# Reading a Minibinder Interface: Designs Against a YlxP-like Protein

The target is a YlxP-like protein from Clostridiaceae; the sequence shown may be one domain of it. The binder is a 63-residue minibinder.

Target sequence: MIHEGVAVLTFRVAYVHSLKEKRSIVSSMKSKVRSKYNVSVIEADHQDVHQSIVLALSVISTSKDMVESTLQNITEFLLQQFDVELMGEEYYRENY

Starting binder sequence: PMTEQEIASRLRRAARTGTEEQAEAVVRVAARDLSPQGKERARAILDFWNPKYAERFIEILES

Structure prediction before any mutation:
């Protein structure tokens, strides 16, 4: 059985005052997550909002526990590595 | 009093790494202080970060 998990995470970056600054942070978040985890990551919304970042993450595995732990670890990693605040979270699960 | 954002952060940490007693204490604060929208987020946190105890904690949250 194949398990898929998706997390849609909304972050606030209060210190950012331009789209250029925000794009640099988003690029770094995606790059660091991709380098450490086997994950698909995109900026899912708020592309034109200076102080808000919406990331969508997708993980697949044959282990349900591995999907959940990976999404948990990515979320904690982002909160530890970046000066951001998690303002919203949505989680989705599918089996195939 | 804690903001809804602070309650959500404490709940996530407690659900993932806290003792059952620590998590329950934060759930009781959440039940008392969160708006309905805040409780929807708290439910998602509990269900995802500590599924083992989520059912009992969600009952407390929504009591």
């Amino acid at each position: 059985m194949i398990h898929e998990g998706v997390a849609v995470l909304t972050f606030r970056v209060a210190y950012v005052h331009s789209l250029k600054e925000k794009r640099s942070i988003v690029s770094s978040m995606k790059s660091k997550v991709r380098s450490k985890y086997n994950v698909s990551v995109i900026e899912a919304d708020h592309q034109d909002v200076h102080q808000s970042i919406v990331l969508a993450l997708s993980v697949i595995s044959t282990s349900k526990d591995m999907v959940e732990s990976t999404l948990q670890n990515i979320t904690e990693f982002l909160l530890q590595q970046f000066d951001v605040e998690l303002m919203g979270e949505e989680y989705y699960r599918e089996n195939y | 009093p804690m903001t809804e954002q602070e309650i959500a952060s404490r709940l996530r940490r407690a659900a993932r790494t806290g003792t059952e007693e620590q998590a329950e204490a934060v759930v009781r604060v959440a039940a008392r202080d969160l708006s309905p929208q805040g409780k929807e987020r708290a439910r998602a946190i509990l269900d995802f970060w500590n599924p083992k105890y989520a059912e009992r904690f969600i009952e407390i949250l929504e009591s």

The site on the target combines one face of a helix (D65, E68, S69, L71, Q72, T75, E76, L79) with a neighboring strand region (E85 to R93) and the loop residue V84. It is rich in acidic side chains, with leucines and tyrosines among them. The starting binder meets it with helix 1 (Q5, R12, R16) and helix 3 (R41, I45, D47, F48, W49).

Every structure and every binding outcome here is computed, not measured, so whether any design really binds is unknown. Each design is compared with the incumbent, the best one so far, which at first is the starting binder.

## Helix 1 at the strand and the target helix

Q: If you can, please tell me: with the Q5N/R12K variant, is the binder predicted to become less sticky toward the target?

A: Yes, less sticky, by prediction, so the incumbent stays. The binder's Q5 hydrogen-bonds to E85 and the backbone of L86 and packs against E85 and M87; N5 only grazes E85 and L86. K12 keeps R12's salt bridge with E89 and adds packing on Q72. The thinner contact at position 5 may be the cost, but the two substitutions came together, so neither can be blamed.

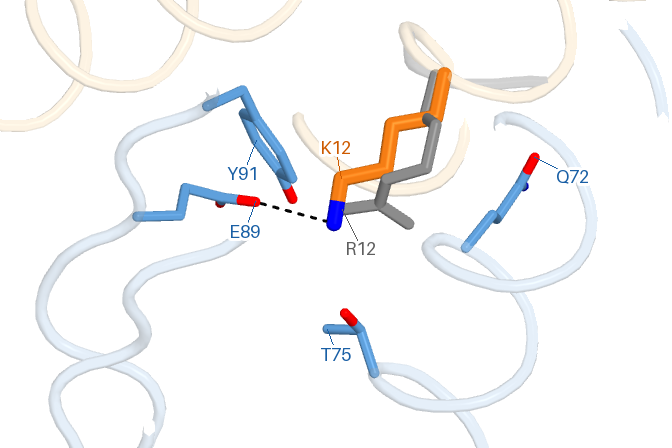
Close-up of R12K, old side chain gray, new one orange, and the target's Q72, T75, E89 and Y91 blue. Here and below, any dashes link polar atoms that lie close in one sampled model; a bond that most other predictions lack is treated as absent in the text.

Q: Would R12M/R16D be expected to disrupt binding to the target?

A: Yes, the predicted binding is badly disrupted, and the incumbent stays. R12 had a salt bridge with E89, and R16 packed against Q72 and E76. The model finds no reliable placement for the new design, so its contacts can't be read. Next to so many acidic target residues, removing one positive charge and reversing another is a likely cause, though the two effects can't be separated.

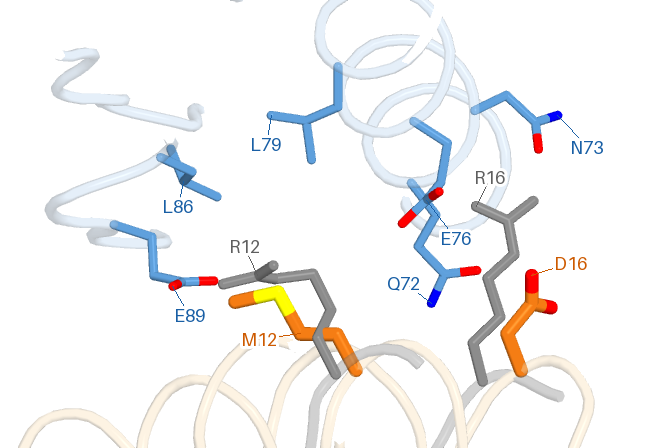
Close-up of R12M/R16D, with the target's Q72, N73, E76, L79, L86 and E89.

## Helix 3 at the strand

Q: How should the R41S variant be ranked against the incumbent in predicted binding?

A: Far below it; the incumbent stays. R41 is a busy residue: its side chain hydrogen-bonds to the backbone of L86 and M87, packs on M87 and E89, and forms a salt bridge with E89. With S41 the modelled complex has no dependable pose. Serine is short and uncharged, so in this background it probably can't replace the salt bridge.

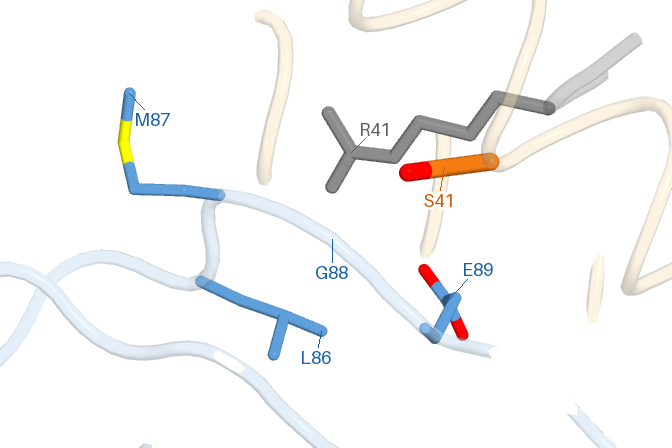
Close-up of R41S, with the target's L86, M87, G88 and E89.

## Both helices together

Q: I'm deciding whether to order the R16K/R41T/F48Y variant of this binder. Is it predicted to bind better or worse than the incumbent?

A: Much worse; predicted binding drops sharply and the incumbent stays. R16 packed on Q72 and E76, R41 held the strand, and F48 packed on E68, L71, Q72 and Y91 while its backbone hydrogen-bonded to Q72. No trustworthy pose replaces these. Threonine, like serine, lacks arginine's charge, which makes position 41 a suspect, but the shares of K16 and Y48 are unknown.

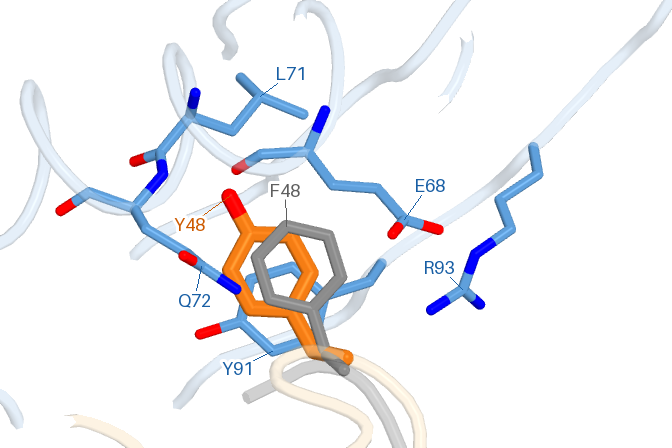
Close-up of F48Y, with the target's E68, L71, Q72, Y91 and R93.

Q: If you can, please tell me: with the Q5M/R12F/W49Y variant, is the binder predicted to become less sticky toward the target?

A: Yes, far less sticky in the prediction, and the incumbent stays. The old side chains gave hydrogen bonds from Q5 to E85 and the L86 backbone, a salt bridge from R12 to E89, and from W49 a hydrogen bond to Y91 plus packing on Q72, T75 and E76. The new pose is too uncertain to read. Methionine and phenylalanine can't supply the polar contacts lost at 5 and 12, a plausible reason that leaves Y49 unjudged.

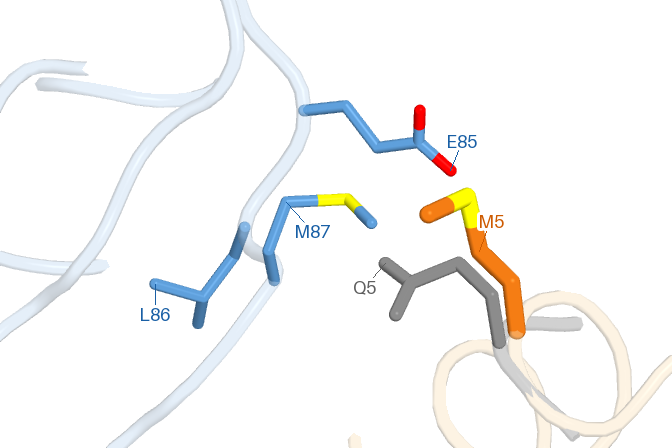
Close-up of Q5M, with the target's E85, L86 and M87.

## The aromatic at position 49

Q: Would W49F be expected to disrupt binding to the target?

A: No, predicted binding looks undisturbed; with no gain, the incumbent stays. W49 packs on Q72, T75 and E76 and hydrogen-bonds to Y91. F49 gives up that hydrogen bond and packs on E68, Q72 and Y91 instead. Elsewhere, Q5 now packs on L79, S9 hydrogen-bonds to E76 and R12 packs on Q72, while the hydrogen bond from D47's backbone to R93 disappears. Both side chains are large aromatics, which may be why the exchange comes out even.

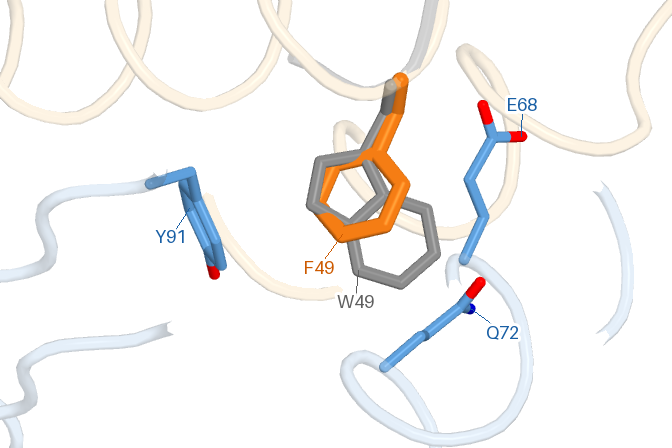
Close-up of W49F, with the target's E68, Q72 and Y91.

Q: How should the G38M/R41S/W49F variant be ranked against the incumbent in predicted binding?

A: Above it. This becomes the new incumbent, carrying all three substitutions. S41 keeps only packing on E89, M38 lightly touches L86 and M87 where G38 touched nothing, and F49 again packs on E68, Q72 and Y91. S9 hydrogen-bonds to E76, and R12 adds packing on Q72 and a salt bridge with E76 to the one with E89; D47's backbone bond to R93 is lost. R12's extra bridge may offset the charge lost at 41. W49F alone was neutral and R41S alone was far worse, so the gain belongs to the combination; G38M was not tested by itself.

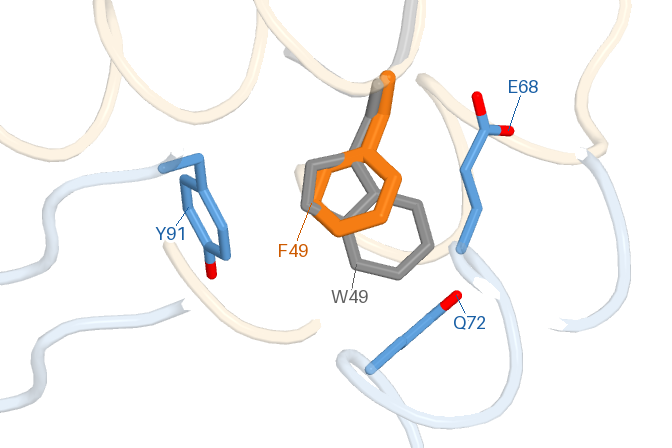
Close-up of W49F in the G38M/R41S/W49F design, with the target's E68, Q72 and Y91.

## The middle of helix 3

Q: I'm deciding whether to order the A44V variant of this binder. Is it predicted to bind better or worse than the incumbent?

A: Much worse; the incumbent stays. A44 packs on Y91, and V44 packs on both Y91 and E90, so the contacts don't explain the predicted drop. Valine is bulkier than alanine, and crowding is a possible but unproven reason.

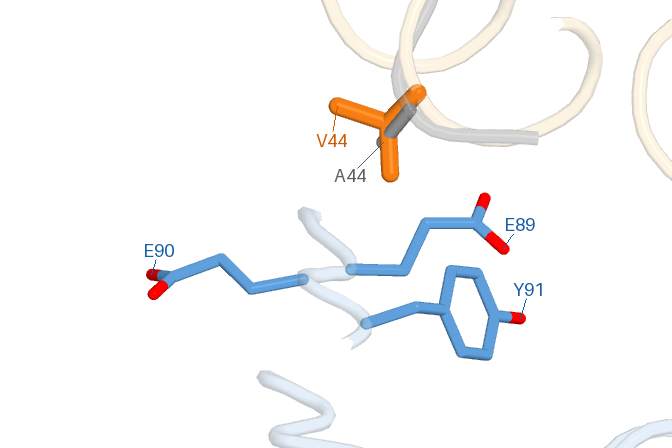
Close-up of A44V, with the target's E89, E90 and Y91.

Q: If you can, please tell me: with the S9G/R12H/F49W variant, is the binder predicted to become less sticky toward the target?

A: Yes, much less sticky by prediction; the incumbent stays. S9 hydrogen-bonded to E76, R12 packed on Q72 and bridged both E76 and E89, and F49 packed on E68, Q72 and Y91. No clear pose emerges for the replacements. Glycine has no side chain to hydrogen-bond with and histidine is mostly uncharged at neutral pH, so weaker polar contact with the glutamates is a fair guess. The part played by W49 stays open.

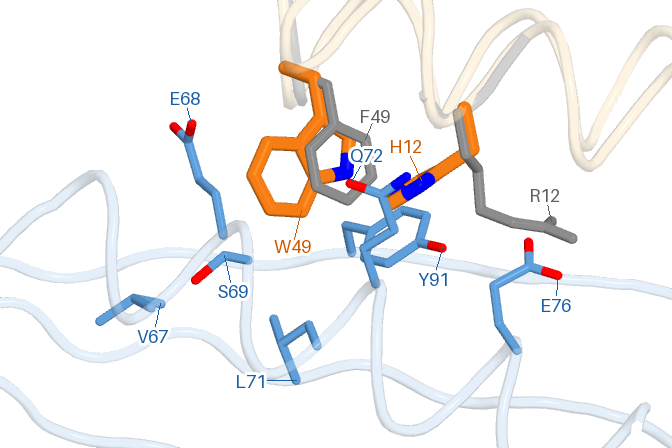
Close-up of R12H/F49W, with the target's V67, E68, S69, L71, Q72, E76 and Y91.

Q: Would F48I be expected to disrupt binding to the target?

A: Yes, severely, according to the prediction, and the incumbent stays. F48 now packs on E68, L71, Y91 and R93, and its backbone hydrogen-bonds to R93. I48 leaves the model without a settled pose. This is a single substitution, so the effect belongs to position 48; isoleucine is greasy but has no aromatic ring, and that loss is the likely reason.

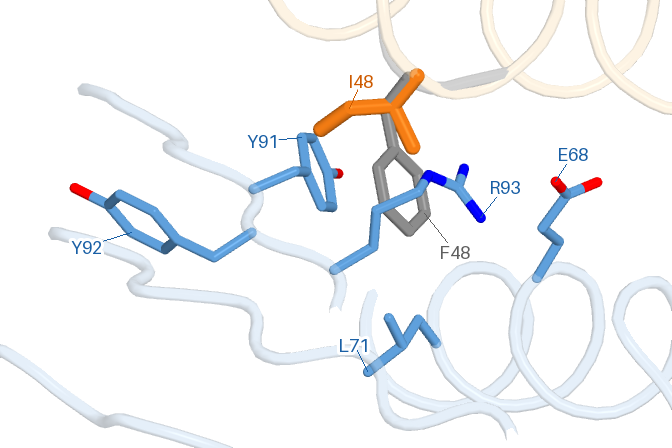
Close-up of F48I, with the target's E68, L71, Y91, Y92 and R93.

Q: How should the Q37M/F49V variant be ranked against the incumbent in predicted binding?

A: Far below it; the incumbent stays. Q37's side chain hydrogen-bonds to the backbone of M87, whereas M37 only packs on M87. F49's packing on E68, Q72 and Y91 shrinks to Q72 alone with V49. R12 and S41 pick up hydrogen bonds, to Q72 and E89, but R16 loses its own to Q72. Valine is smaller and not aromatic, which probably explains the lost packing, though the two substitutions can't be separated.

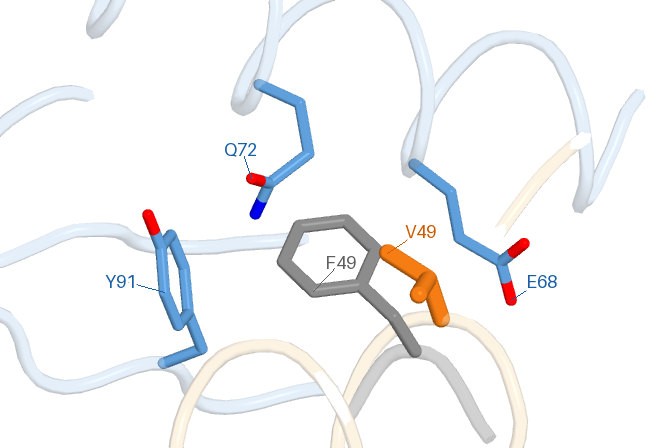
Close-up of F49V, with the target's E68, Q72 and Y91.

## Where helix 1 and position 41 meet the strand

Q: I'm deciding whether to order the Q5N variant of this binder. Is it predicted to bind better or worse than the incumbent?

A: Better; predicted binding improves, and Q5N joins the incumbent. In this background Q5 only packs on L79. N5 packs on L86 and its side chain hydrogen-bonds to the L86 backbone. M38 also packs on M87, and S41 hydrogen-bonds to the backbone of E89. Asparagine's polar amide suits an exposed strand backbone, a likely reason here. The same substitution sat in a losing pair earlier, so its value seems to depend on its surroundings.

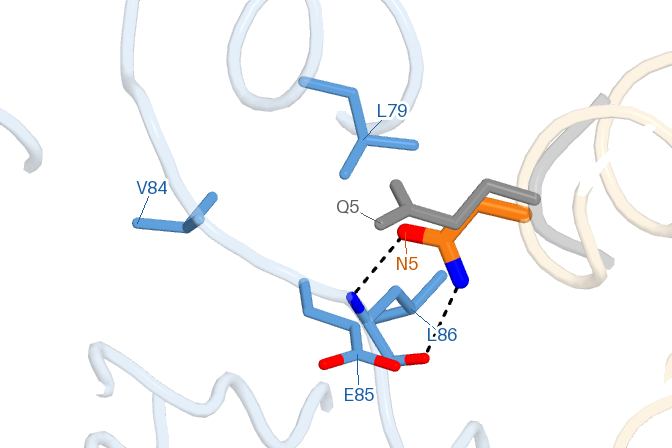
Close-up of Q5N, with the target's L79, V84, E85 and L86.

Q: If you can, please tell me: with the S9N/R16S/S41H variant, is the binder predicted to become less sticky toward the target?

A: Yes, far less sticky by prediction; the incumbent stays. H41 gains a good deal, packing on L86 through E89 and hydrogen-bonding to E89 and the M87 backbone. But N9 trades S9's hydrogen bond to E76 for a glancing touch on L79, and S16 merely brushes E68 and S69 where R16 bridged D65 and hydrogen-bonded to Q72. R12's bridge to E76 and Q37's bond to M87 go too, although R13 now bridges E76. Serine's lack of charge at 16 may weigh heavily, but no substitution is isolated.

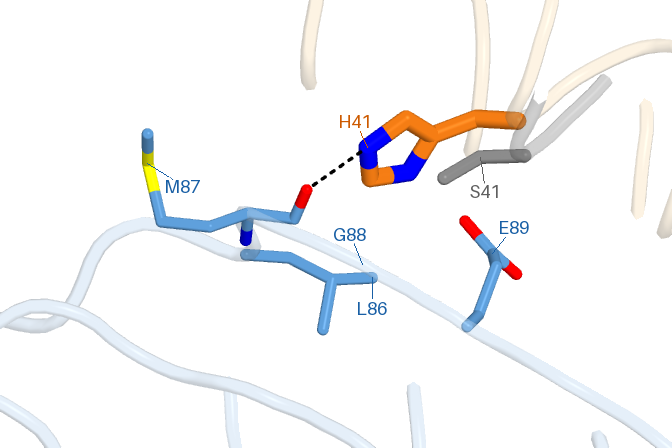
Close-up of S41H, with the target's L86, M87, G88 and E89.

Q: Would R13K/S41T be expected to disrupt binding to the target?

A: Yes, predicted binding is weaker, though not drastically; the incumbent stays. Position 13 makes only slight contact with Q72 before and after. T41 still packs on E89 but loses S41's hydrogen bond to the E89 backbone. Threonine's extra bulk may interfere there, with the caveat that both positions changed.

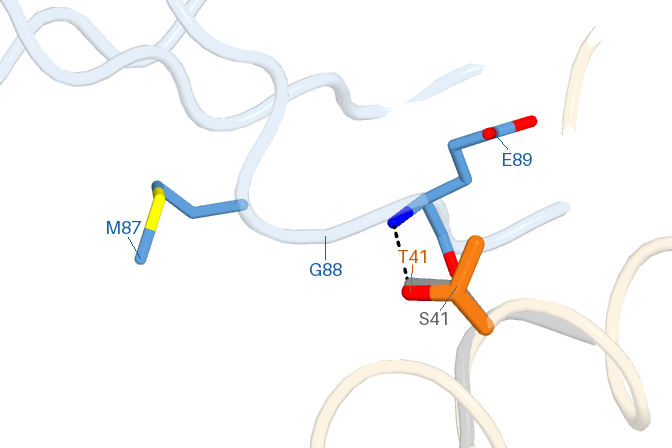
Close-up of S41T, with the target's M87, G88 and E89.

## The packing row on helix 3

Q: How should the M38V/A44G/I45L variant be ranked against the incumbent in predicted binding?

A: Far below it; the incumbent stays. V38 only skims L86 and M87, where M38 packed on M87. G44 touches Y91 lightly and loses A44's slight contact with E89 and E90, while L45 packs on E89 just as I45 did. N5 loses its packing on L86 and Q37 its hydrogen bond to M87. Valine is shorter than methionine, which may explain the weaker contact at 38, but these modest changes don't fully account for so large a drop.

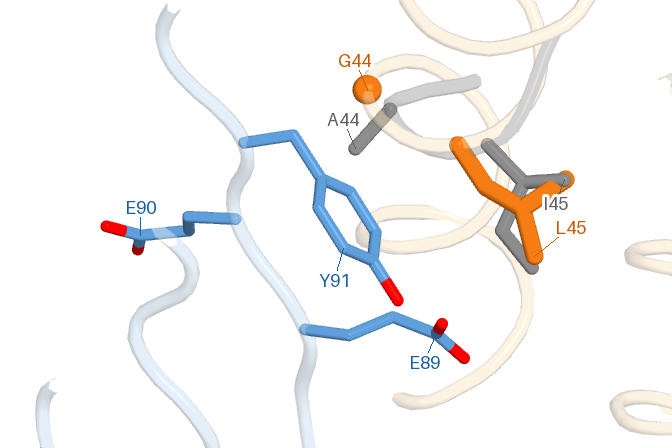
Close-up of I45L/A44G, with the target's E89, E90 and Y91.

Q: I'm deciding whether to order the R16L/I45K/F48L variant of this binder. Is it predicted to bind better or worse than the incumbent?

A: Much worse; the incumbent stays. R16 bridged D65, packed on E68 and S69 and hydrogen-bonded to Q72; I45 packed on E89; F48 packed on E68, L71, Y91 and R93. The model offers no firm pose in return. Leucine can't form R16's salt bridge, one probable loss among three changes that can't be untangled.

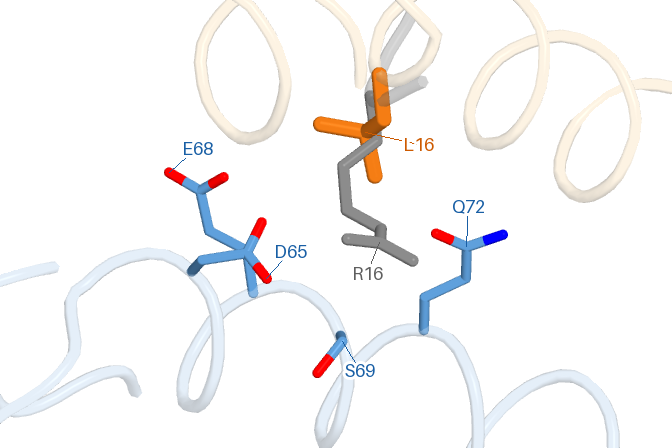
Close-up of R16L, with the target's D65, E68, S69 and Q72.

## Position 12 between two glutamates

Q: If you can, please tell me: with the R12T variant, is the binder predicted to become less sticky toward the target?

A: Yes, far less sticky in the prediction, and the incumbent stays. R12 packs on Q72 and bridges E76 and E89; T12 keeps only the packing. R13 picks up a bridge to E76, but N5 loses its packing on L86. This is a single substitution, and the likely reason is that threonine is short and uncharged.

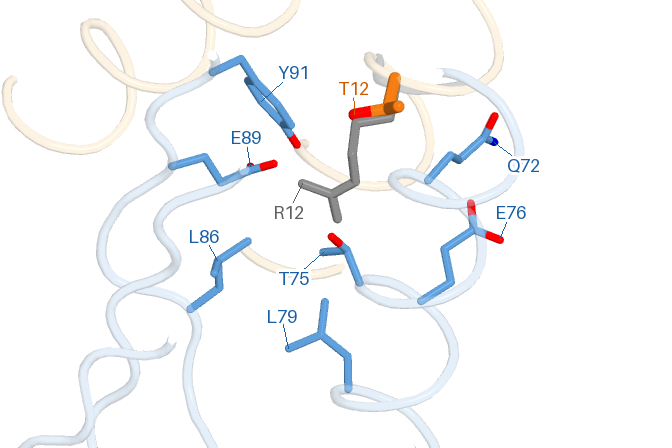
Close-up of R12T, with the target's Q72, T75, E76, L79, L86, E89 and Y91.

Q: Would R12K/Y53N be expected to disrupt binding to the target?

A: No, it enhances predicted binding, and both substitutions enter the incumbent. K12 keeps the bridge to E89 and packs on Q72 and T75. It gives up E76, which R13 now bridges, and N5 adds packing on L79. Position 53, in helix 4, has no steady target contact with either residue. Lysine preserves the positive charge, which fits the result, but Y53N's share is unknown.

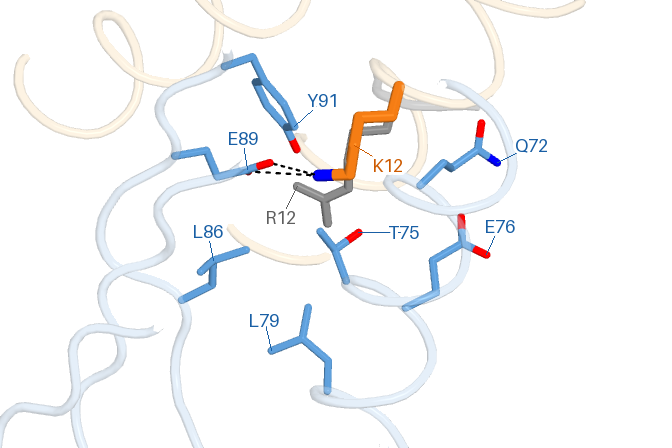
Close-up of R12K, with the target's Q72, T75, E76, L79, L86, E89 and Y91.

## Position 45 over E89

Q: How should the I45G variant be ranked against the incumbent in predicted binding?

A: Below it, by a plain margin; the incumbent stays. I45 packs on E89, while G45 just grazes Y91. K12 gains packing on E89 and a backbone hydrogen bond to Q72, and N5 gains a bond to the V84 backbone. Against that, N5 loses its packing on L86, and the hydrogen bonds from S9 to E76 and Q37 to M87 vanish. Glycine has no side chain to pack with, the simplest explanation.

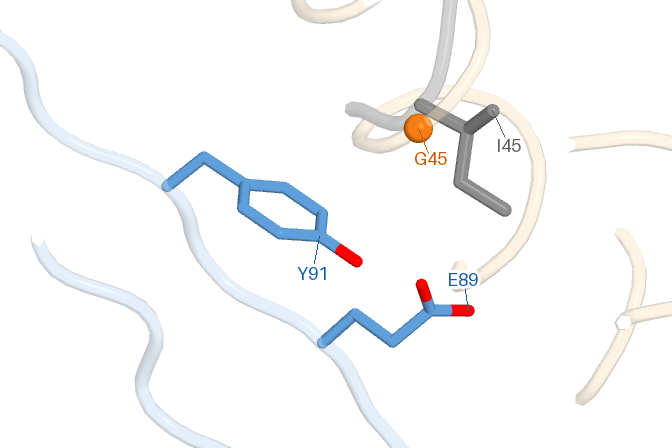
Close-up of I45G, with the target's E89 and Y91.

## The whole interface

The overall best is the last incumbent, the starting binder with Q5N, R12K, G38M, R41S, W49F and Y53N. It is predicted to bind far better than the start.

Final binder sequence: PMTENEIASRLKRAARTGTEEQAEAVVRVAARDLSPQMKESARAILDFFNPKNAERFIEILES

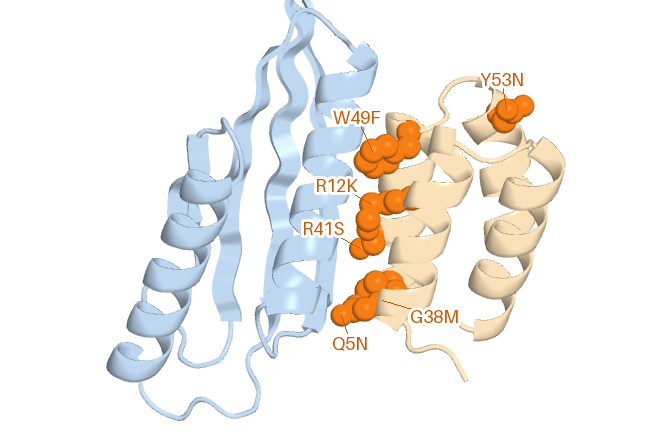
The whole final complex, target pale blue and binder pale orange, with the side chains that differ from the start as orange spheres.

## What this target wants from a binder

The predictions favor positive charge on helix 1, facing the target's acidic residues. Position 12 wants a long, positively charged side chain: threonine alone is far worse, and lysine appears in the final design. Arginine at 16 looks valuable, since every design that replaces it falls far behind, but always alongside other changes. Serine at 9, bonded to E76, carries the same caveat.

On helix 3, phenylalanine at 48 is the clearest aromatic anchor, packing among E68, L71 and Y91. Position 49 also favors a large aromatic; phenylalanine and tryptophan are level in the starting background. Position 45 wants a side chain that packs on E89, and 44 seems to want to stay small, as valine alone is costly.

Along the strand, small polar groups that reach the backbone are favored: N5 at L86, Q37 at M87 and S41 at E89. These depend on context. S41 fails alone in the starting binder yet belongs to the winning combination with M38 and F49, and N5 helps only after those changes.

What to avoid, on these predictions, is stripping charge from position 12, giving up the aromatic ring at 48, or adding bulk at 44. Judging a substitution by its contact count alone is also risky: V44 gains a contact and H41 gains several, yet both designs fall far behind.